# Fitting a nanobody to an ArsR-type helix-turn-helix protein

The surface this nanobody covers is mostly helical, a mixture of charged side chains and exposed aromatic and aliphatic groups, bordered by loops. It belongs to a bacterial HTH arsR-type domain-containing protein.

Target sequence: MPLDIDEIIKALSHPVRRDMLRWLKEPEKYFVEQDHPFEIGVCAGKFDQRTGLSQSTVSVHLATLQRAGLVTSRRVGQWNFFKRNEETIQAFLDQLGDEL

Starting nanobody: DVQLVESGGGLVQPGGSLRLSCAASGFTDDDVWMGWFRQAPGKEREFIGAIYVYSGYTYYAVSEKGRFTISRDNSKNTLYLQMNSLRPEDTAVYYCAATSPGIQALLKQGDATYWGQGTLVTVSS

This is the structural model for those sequences.
């Protein structure tokens, strides 16, 4: 799928979503320990704890990042785990560097 | 060493405005939440709001939305609280606080890692 540049820019326009991406770069540094290894991603509830936002508000932010392709999710049991999509992030940075 | 120093408190008439400052020093990274609290005489310390230093994302207590604005000057490492439409019940000692865990430590007011000494705001005729 080609990059949706407008969706990515919109997703990055909110500071909390940029924070979420930063924290996902070093999850062991930023998040309290979880039952599953951080290699599969960070459980959505950990973002509630860091931001103080409601579960529904966090879900909207994570969905916005996911629609833009900046994160992927993986369901394990009852839990969704979120991870940076480094391929898409790098492709966006490369395209932005070529066009600006 | 981390130090937080509040300033800008004083006497102001009802309906007036005041801007408080919190000068911060000694932090080694930007994974820090800084926030404002107040304590009126005989009352428990009350959370007002906080800002995440890295991104500038702000979070406010529900009760204080609309009259108070938190901001930060990146170049001066200074946190601000702009207070408008002040009322006598806003009379309190105002504290700056900081923590490196998530914002929950500030929300549980006794868990903040660093506290300033406070600056008194008196709203009276």
């Amino acid at each position: 799928m080609p990059l949706d540049i407008d969706e990515i820019i919109k997703a990055l326009s909110h500071p909390v979503r940029r924070d979420m991406l930063r924290w996902l770069k070093e999850p062991e540094k930023y998040f309290v320990e979880q039952d599953h290894p951080f290699e599969i991603g960070v459980c959505a509830g950990k973002f509630d704890q860091r931001t103080g936002l409601s579960q529904s508000t966090v879900s909207v932010h994570l969905a916005t990042l996911q629609r833009a392709g900046l994160v992927t999710s993986r369901r394990v049991g009852q839990w969704n785990f979120f991870k940076r999509n480094e391929e898409t992030i790098q492709a966006f940075l490369d395209q932005l560097g070529d066009e600006l | 060493d981390v130090q937080l120093v509040e300033s800008g408190g004083g006497l102001v008439q009802p309906g007036g405005s005041l801007r408080l400052s919190c000068a911060a020093s000694g932090f080694t990274d930007d994974d820090v939440w800084m926030g404002w609290f107040r304590q009126a005489p005989g009352k428990e310390r009350e959370f007002i709001g906080a800002i995440y230093v890295y991104s500038g994302y702000t979070y406010y207590a529900v009760s204080e939305k609309g009259r108070f604005t938190i901001s930060r000057d990146n170049s001066k490492n200074t946190l601000y609280l702009q207070m408008n439409s002040l009322r006598p019940e806003d009379t309190a000692v105002y504290y700056c606080a900081a923590t490196s865990p998530g914002i929950q430590a500030l929300l549980k007011q006794g868990d903040a890692t660093y506290w300033g000494q406070g600056t008194l705001v008196t709203v009276s005729s």

Every structure here, and every gain, loss or lack of change, is a computational estimate rather than a measurement. Numbering runs sequentially along each chain, without an antibody scheme.

In the starting model, D30 and D31 of CDR1 form salt bridges with target R22 and R50, respectively. CDR2 sets Y52, Y54, S55 and Y57 against the target stretch from H14 to W23, while I103 and Q104 of CDR3 meet target Q49 to T51. All mutations are in the nanobody, and each variant is compared with the parent sequence, meaning the best design so far.

## W33F/Y52N/Q104G

This variant ranks worse than the parent sequence. In the parent, Y52 lies against target D19 and W23 and hydrogen-bonds to the latter, Q104 rests on target Q49, and W33 grazes target R50 and T51. The variant has no reliable pose, but asparagine and glycine probably leave much of that packing unfilled.

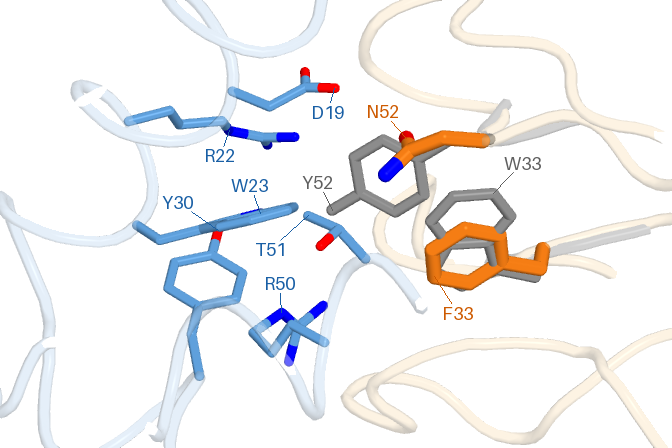
Y52N and W33F overlaid on the parent pose, with old side chains gray, new ones orange, and target residues including D19, W23 and R50 blue. Dashes in these pictures mark polar contacts in a single prediction; the text goes by what most predictions agree on, which may be fewer bonds.

## D31S/Y54L/G102E

The modelled interaction gets weaker with D31S/Y54L/G102E. Serine cannot keep the salt bridge from D31 to target R50, and leucine replaces the ring lying on target R22. G102 only brushes target Q49 and R50, and without a dependable model I cannot say what glutamate does here.

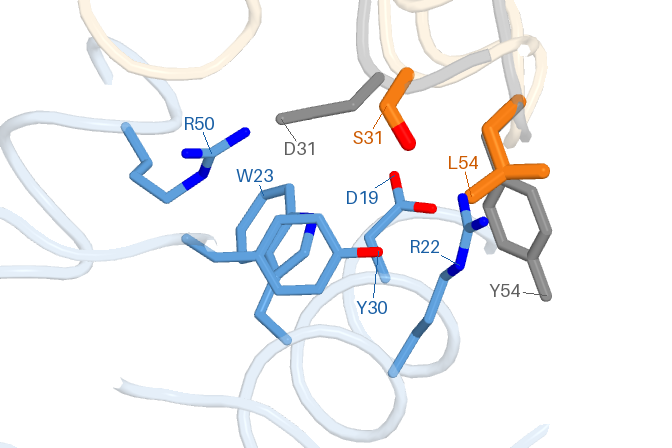
D31S and Y54L on the parent pose, near target R22, Y30 and R50.

## Y57V/G102N/I103S

This combination scores below the parent and cannot be placed with confidence. Y57 covers target H14, P15, V16 and L53, a largely nonpolar patch that valine is probably too short to span. I103 makes a main-chain hydrogen bond with target R50, which serine could in principle keep, though with less bulk against target T51.

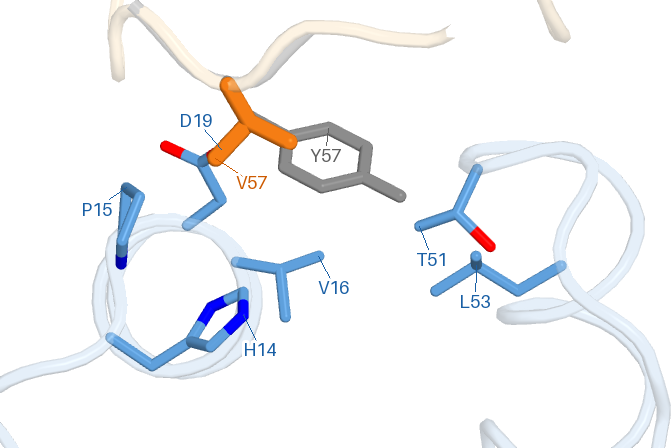
Y57V on the parent pose, beside target H14, P15, V16 and L53.

## W33Q/Y52T/G102W

Together these mutations rank worse. Threonine lacks the reach of Y52 toward target D19 and W23, while tryptophan adds considerable bulk where G102 skims target Q49 and R50. Lost packing and crowding are both plausible, and the variant's pose is too uncertain to separate them.

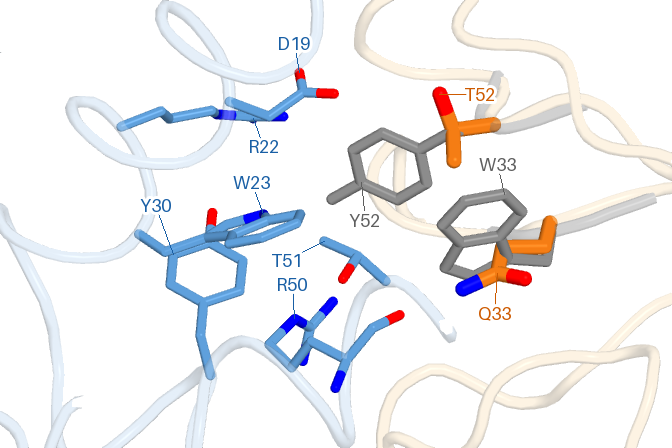
Y52T and W33Q superposed on the parent complex, with target D19, W23, R50 and T51.

## D30S/Y54W/Y57L

D30S/Y54W/Y57L gives a weaker modelled interaction. In the parent, target R22 pairs with D30 and lies against Y54, so the variant removes a countercharge and enlarges a ring at the same site. It also takes the aromatic ring off target P15 and V16. No trustworthy pose shows which change matters.

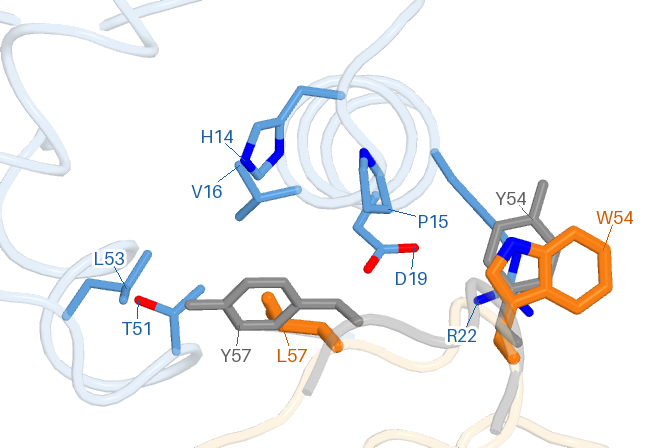
Y57L and Y54W with target P15, V16, D19 and R22.

## Y52Q/Y57I/Y59L

Replacing these CDR2 tyrosines leaves a variant that scores below the parent, with no settled binding geometry. Y59 has only glancing contact with target T51 and G52. I therefore suspect the loss of Y52 from target W23, or of Y57 from target P15 and V16.

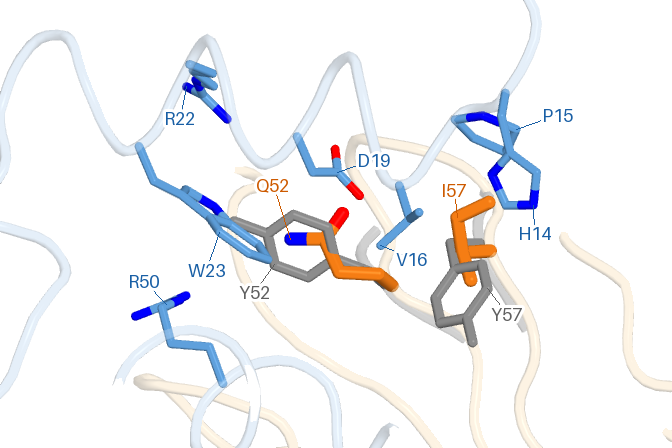
Y57I and Y52Q on the parent pose, facing target P15, V16, D19 and W23.

## D30E/D31T/Y52L

The variant ranks worse, and its placement is uncertain. Glutamate preserves the charge that D30 offers target R22. Threonine, however, gives up the charge facing target R50, and the leucine side chain cannot hydrogen-bond to target W23, so these seem the likelier costs.

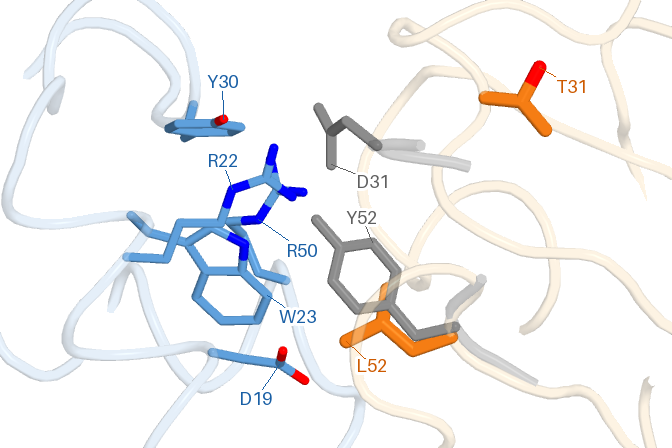
Y52L and D31T overlaid on the parent, near target W23, Y30 and R50.

## D31N/Y52V/G102F

Here the modelled interaction weakens. Asparagine is shaped much like D31, which nestles against target Y30, but it cannot form the salt bridge to target R50. With the Y52 ring also gone from target W23, a new ring at 102 and no reliable pose, the effect of charge alone remains unknown.

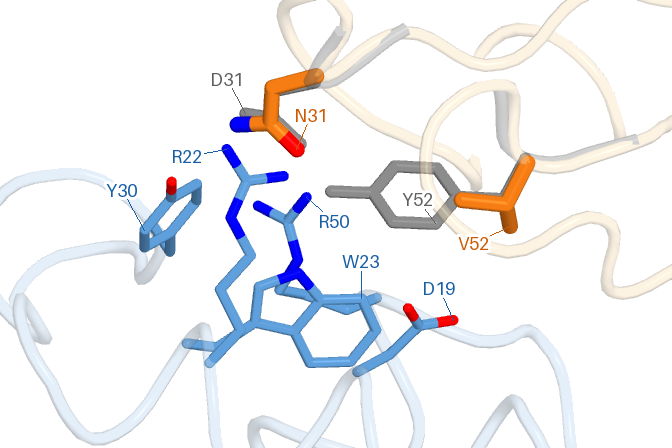
Y52V and D31N on the parent pose, with target D19, W23, Y30 and R50.

## Y54R/I103P/A112K

This set scores below the parent and yields no convincing complex. Arginine at 54 would bring a positive charge up to target R22. Proline restricts the backbone and removes its amide hydrogen where I103 bonds to the main chain of target R50. A112 has no persistent target contact to lose.

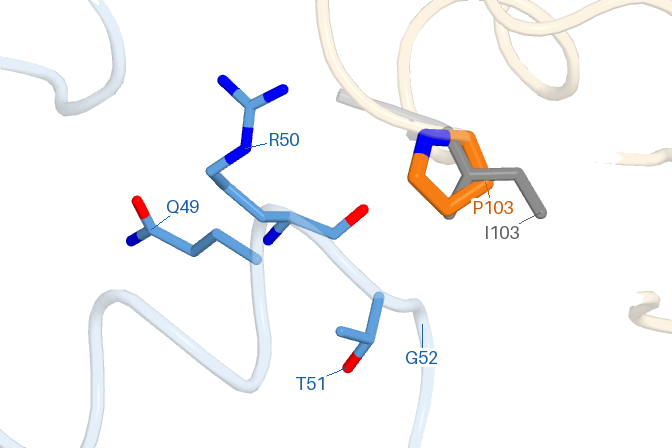
I103P superposed on the parent, beside target Q49, R50, T51 and G52.

## Y52N/Y54L/I103P

Y52N/Y54L/I103P ranks worse than the parent sequence. CDR2 gives up the rings that cover target D19, R22 and W23, and CDR3 takes a proline where it meets target R50 and T51. Disturbing both loops may be why no clear pose emerges.

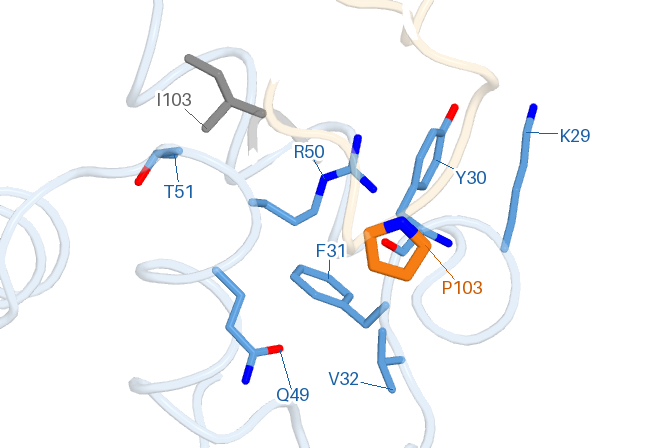
I103P on the parent pose, with target Y30, V32, R50 and T51.

## Y54R/Y57F/Y59T

The modelled interaction is weaker for this variant, whose position is poorly defined. Phenylalanine retains the ring that Y57 lays on target P15 and V16, dropping only the hydroxyl, and Y59 is peripheral. Repulsion between the new arginine and target R22 is a reasonable guess, though the hydroxyl may matter too.

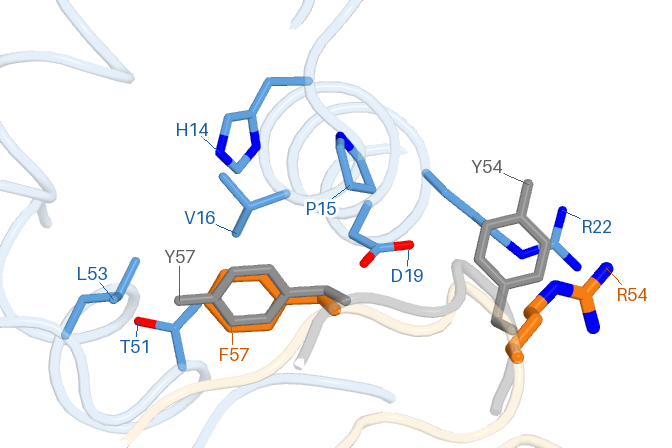
Y57F and Y54R near target P15, V16, D19 and R22.

## W33D/Y52R/S55Y

These mutations together score below the parent. The small S55 hydrogen-bonds to target D19, and tyrosine would carry its hydroxyl much farther out. Arginine at 52 might pair with target D19, and aspartate at 33 with target R50, but no credible pose supports either pairing.

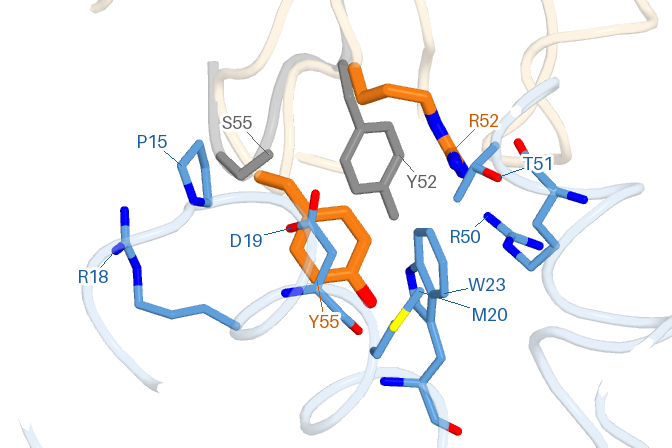
Y52R and S55Y overlaid on the parent, near target P15, R18, D19 and W23.

## Y54W/G102E/Q104H

This variant ranks better and becomes the parent sequence. Where Y54 rests on target R22, the broader indole of W54 extends across target R18 and D19 as well. E102 turns glycine's marginal contact into packing against target Q49 and R50. H104, in contrast, only grazes target Q49, against which glutamine was packed.

The added packing at 54 and 102 plausibly outweighs that loss, although neither mutation is isolated. Both also occur in variants that rank worse, so the accompanying changes evidently matter.

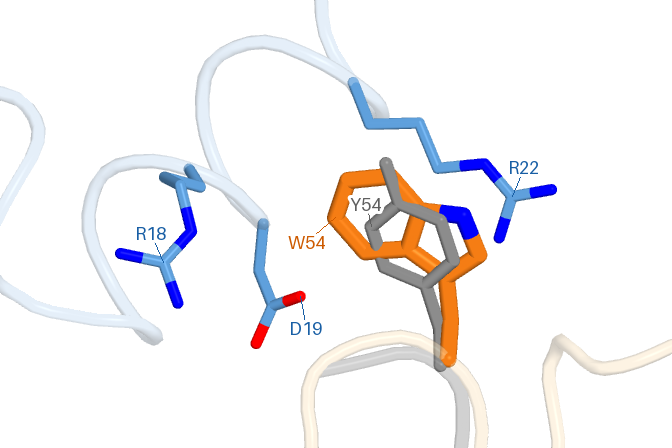
Y54W against target R18, D19 and R22.

## W54Y/I103N/H104A

Against the new parent, the modelled interaction gets far weaker, and no dependable pose remains. Returning to tyrosine presumably sacrifices the indole's coverage of target R18 and D19, while asparagine puts a polar group where I103 leans on target T51. H104 has little contact to give up.

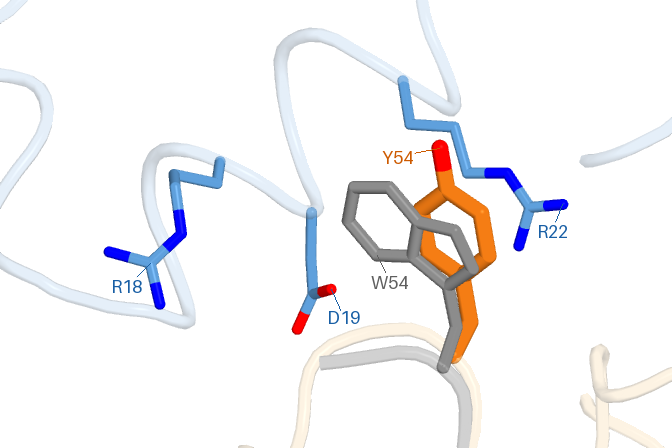
W54Y on the parent pose, beside target R18, D19 and R22.

## W33Y/H104Q/A105I

W33Y/H104Q/A105I scores far above the parent and is carried forward. W33 only brushes target R50 and T51, whereas Y33, with its terminal hydroxyl, hydrogen-bonds to the backbone of target R50. I105 supplies a nonpolar surface against target R50 and T51, where alanine makes no lasting contact.

The restored Q104 sits differently than in the starting design. It hydrogen-bonds to the backbone of target Y30, lies against target V32 and R50, and bonds to that arginine through its own main chain. Elsewhere, Y59 loses its packing against target G52. I read the gain as a closer fit around target R50, without being able to apportion it among the mutations.

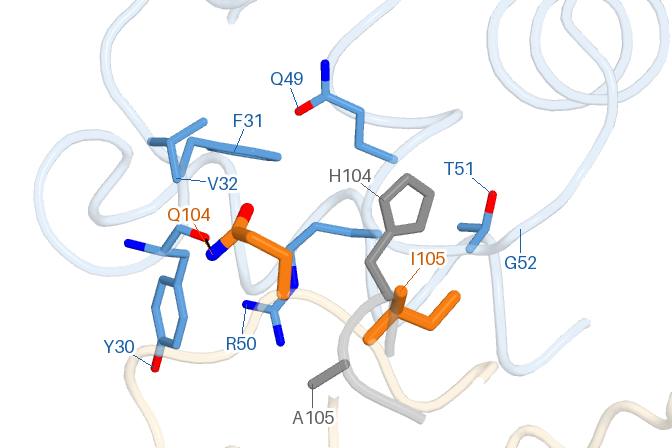
H104Q and A105I, with the previous binder laid onto the new pose, near target Y30, V32, R50 and T51.

## D31Y/Y52W/I105T

This variant ranks far worse than the updated parent and has no well-defined pose. Tyrosine at 31 removes the charge paired with target R50. Y52 hydrogen-bonds to target R22 and W23 in this parent, a geometry tryptophan is unlikely to reproduce, and threonine offers less nonpolar surface than I105 to target R50 and T51.

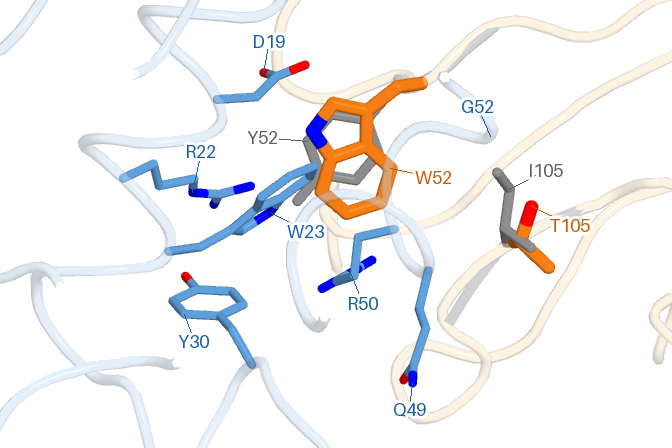
Y52W and I105T on the parent pose, with target R22, W23 and R50.

## W54Y/S100V/I105L

The result scores far below the parent sequence. Tyrosine shrinks the ring over target R18, D19 and R22, and leucine shifts the branch point of the side chain against target R50 and T51. S100 has no stable target contact, so valine might act through loop shape. With the variant's pose unresolved, the contacts do not fully explain so large a drop.

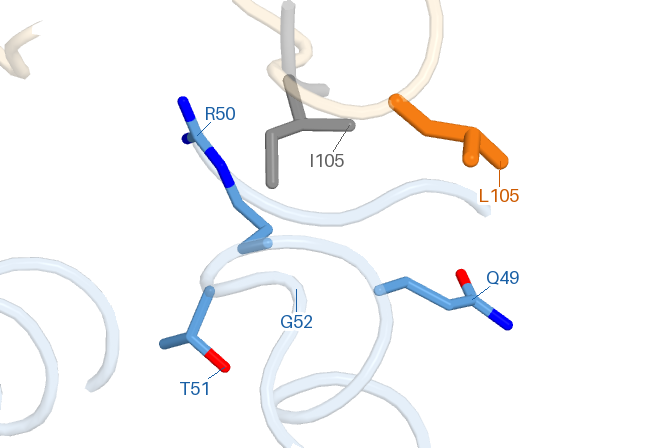
I105L superposed on the parent, beside target Q49, R50, T51 and G52.

## The resulting design and what the target favors

The best design is the W33Y/H104Q/A105I variant. It differs from the start by W33Y/Y54W/G102E/A105I, ranks far better than the start, and has a confidently predicted interface.

Final sequence: DVQLVESGGGLVQPGGSLRLSCAASGFTDDDVYMGWFRQAPGKEREFIGAIYVWSGYTYYAVSEKGRFTISRDNSKNTLYLQMNSLRPEDTAVYYCAATSPEIQILLKQGDATYWGQGTLVTVSS

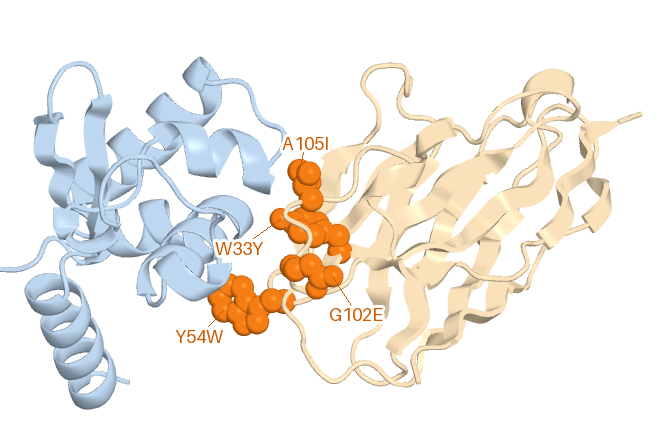
The whole final complex, with the target pale blue, the nanobody pale orange, and side chains that differ from the start as orange spheres.

Because the mutations always come in groups, preferences at single positions are inferences. Along the target helix from P15 to W23, the predictions favor an aromatic CDR2: tryptophan at 54 over target R18, D19 and R22, and tyrosine at 52 for both packing and hydrogen bonding. Tyrosine at 57 covers target P15 and V16 and bonds to the backbone of target T51, while a small serine at 55 reaches target D19. Aspartates at 30 and 31 complement target R22 and R50.

Around target R50, the models favor tyrosine at 33 and glutamine at 104 for hydrogen bonds to the target backbone, with isoleucine at 105 for packing. The nanobody retains E102 and I103, although neither is among the main final contacts.

The predictions disfavor combinations that strip the CDR2 rings, replace Y52 even with a larger aromatic, neutralize the CDR1 aspartates, set a positive charge at 54 beside target R22, or put proline or a small polar residue at 103.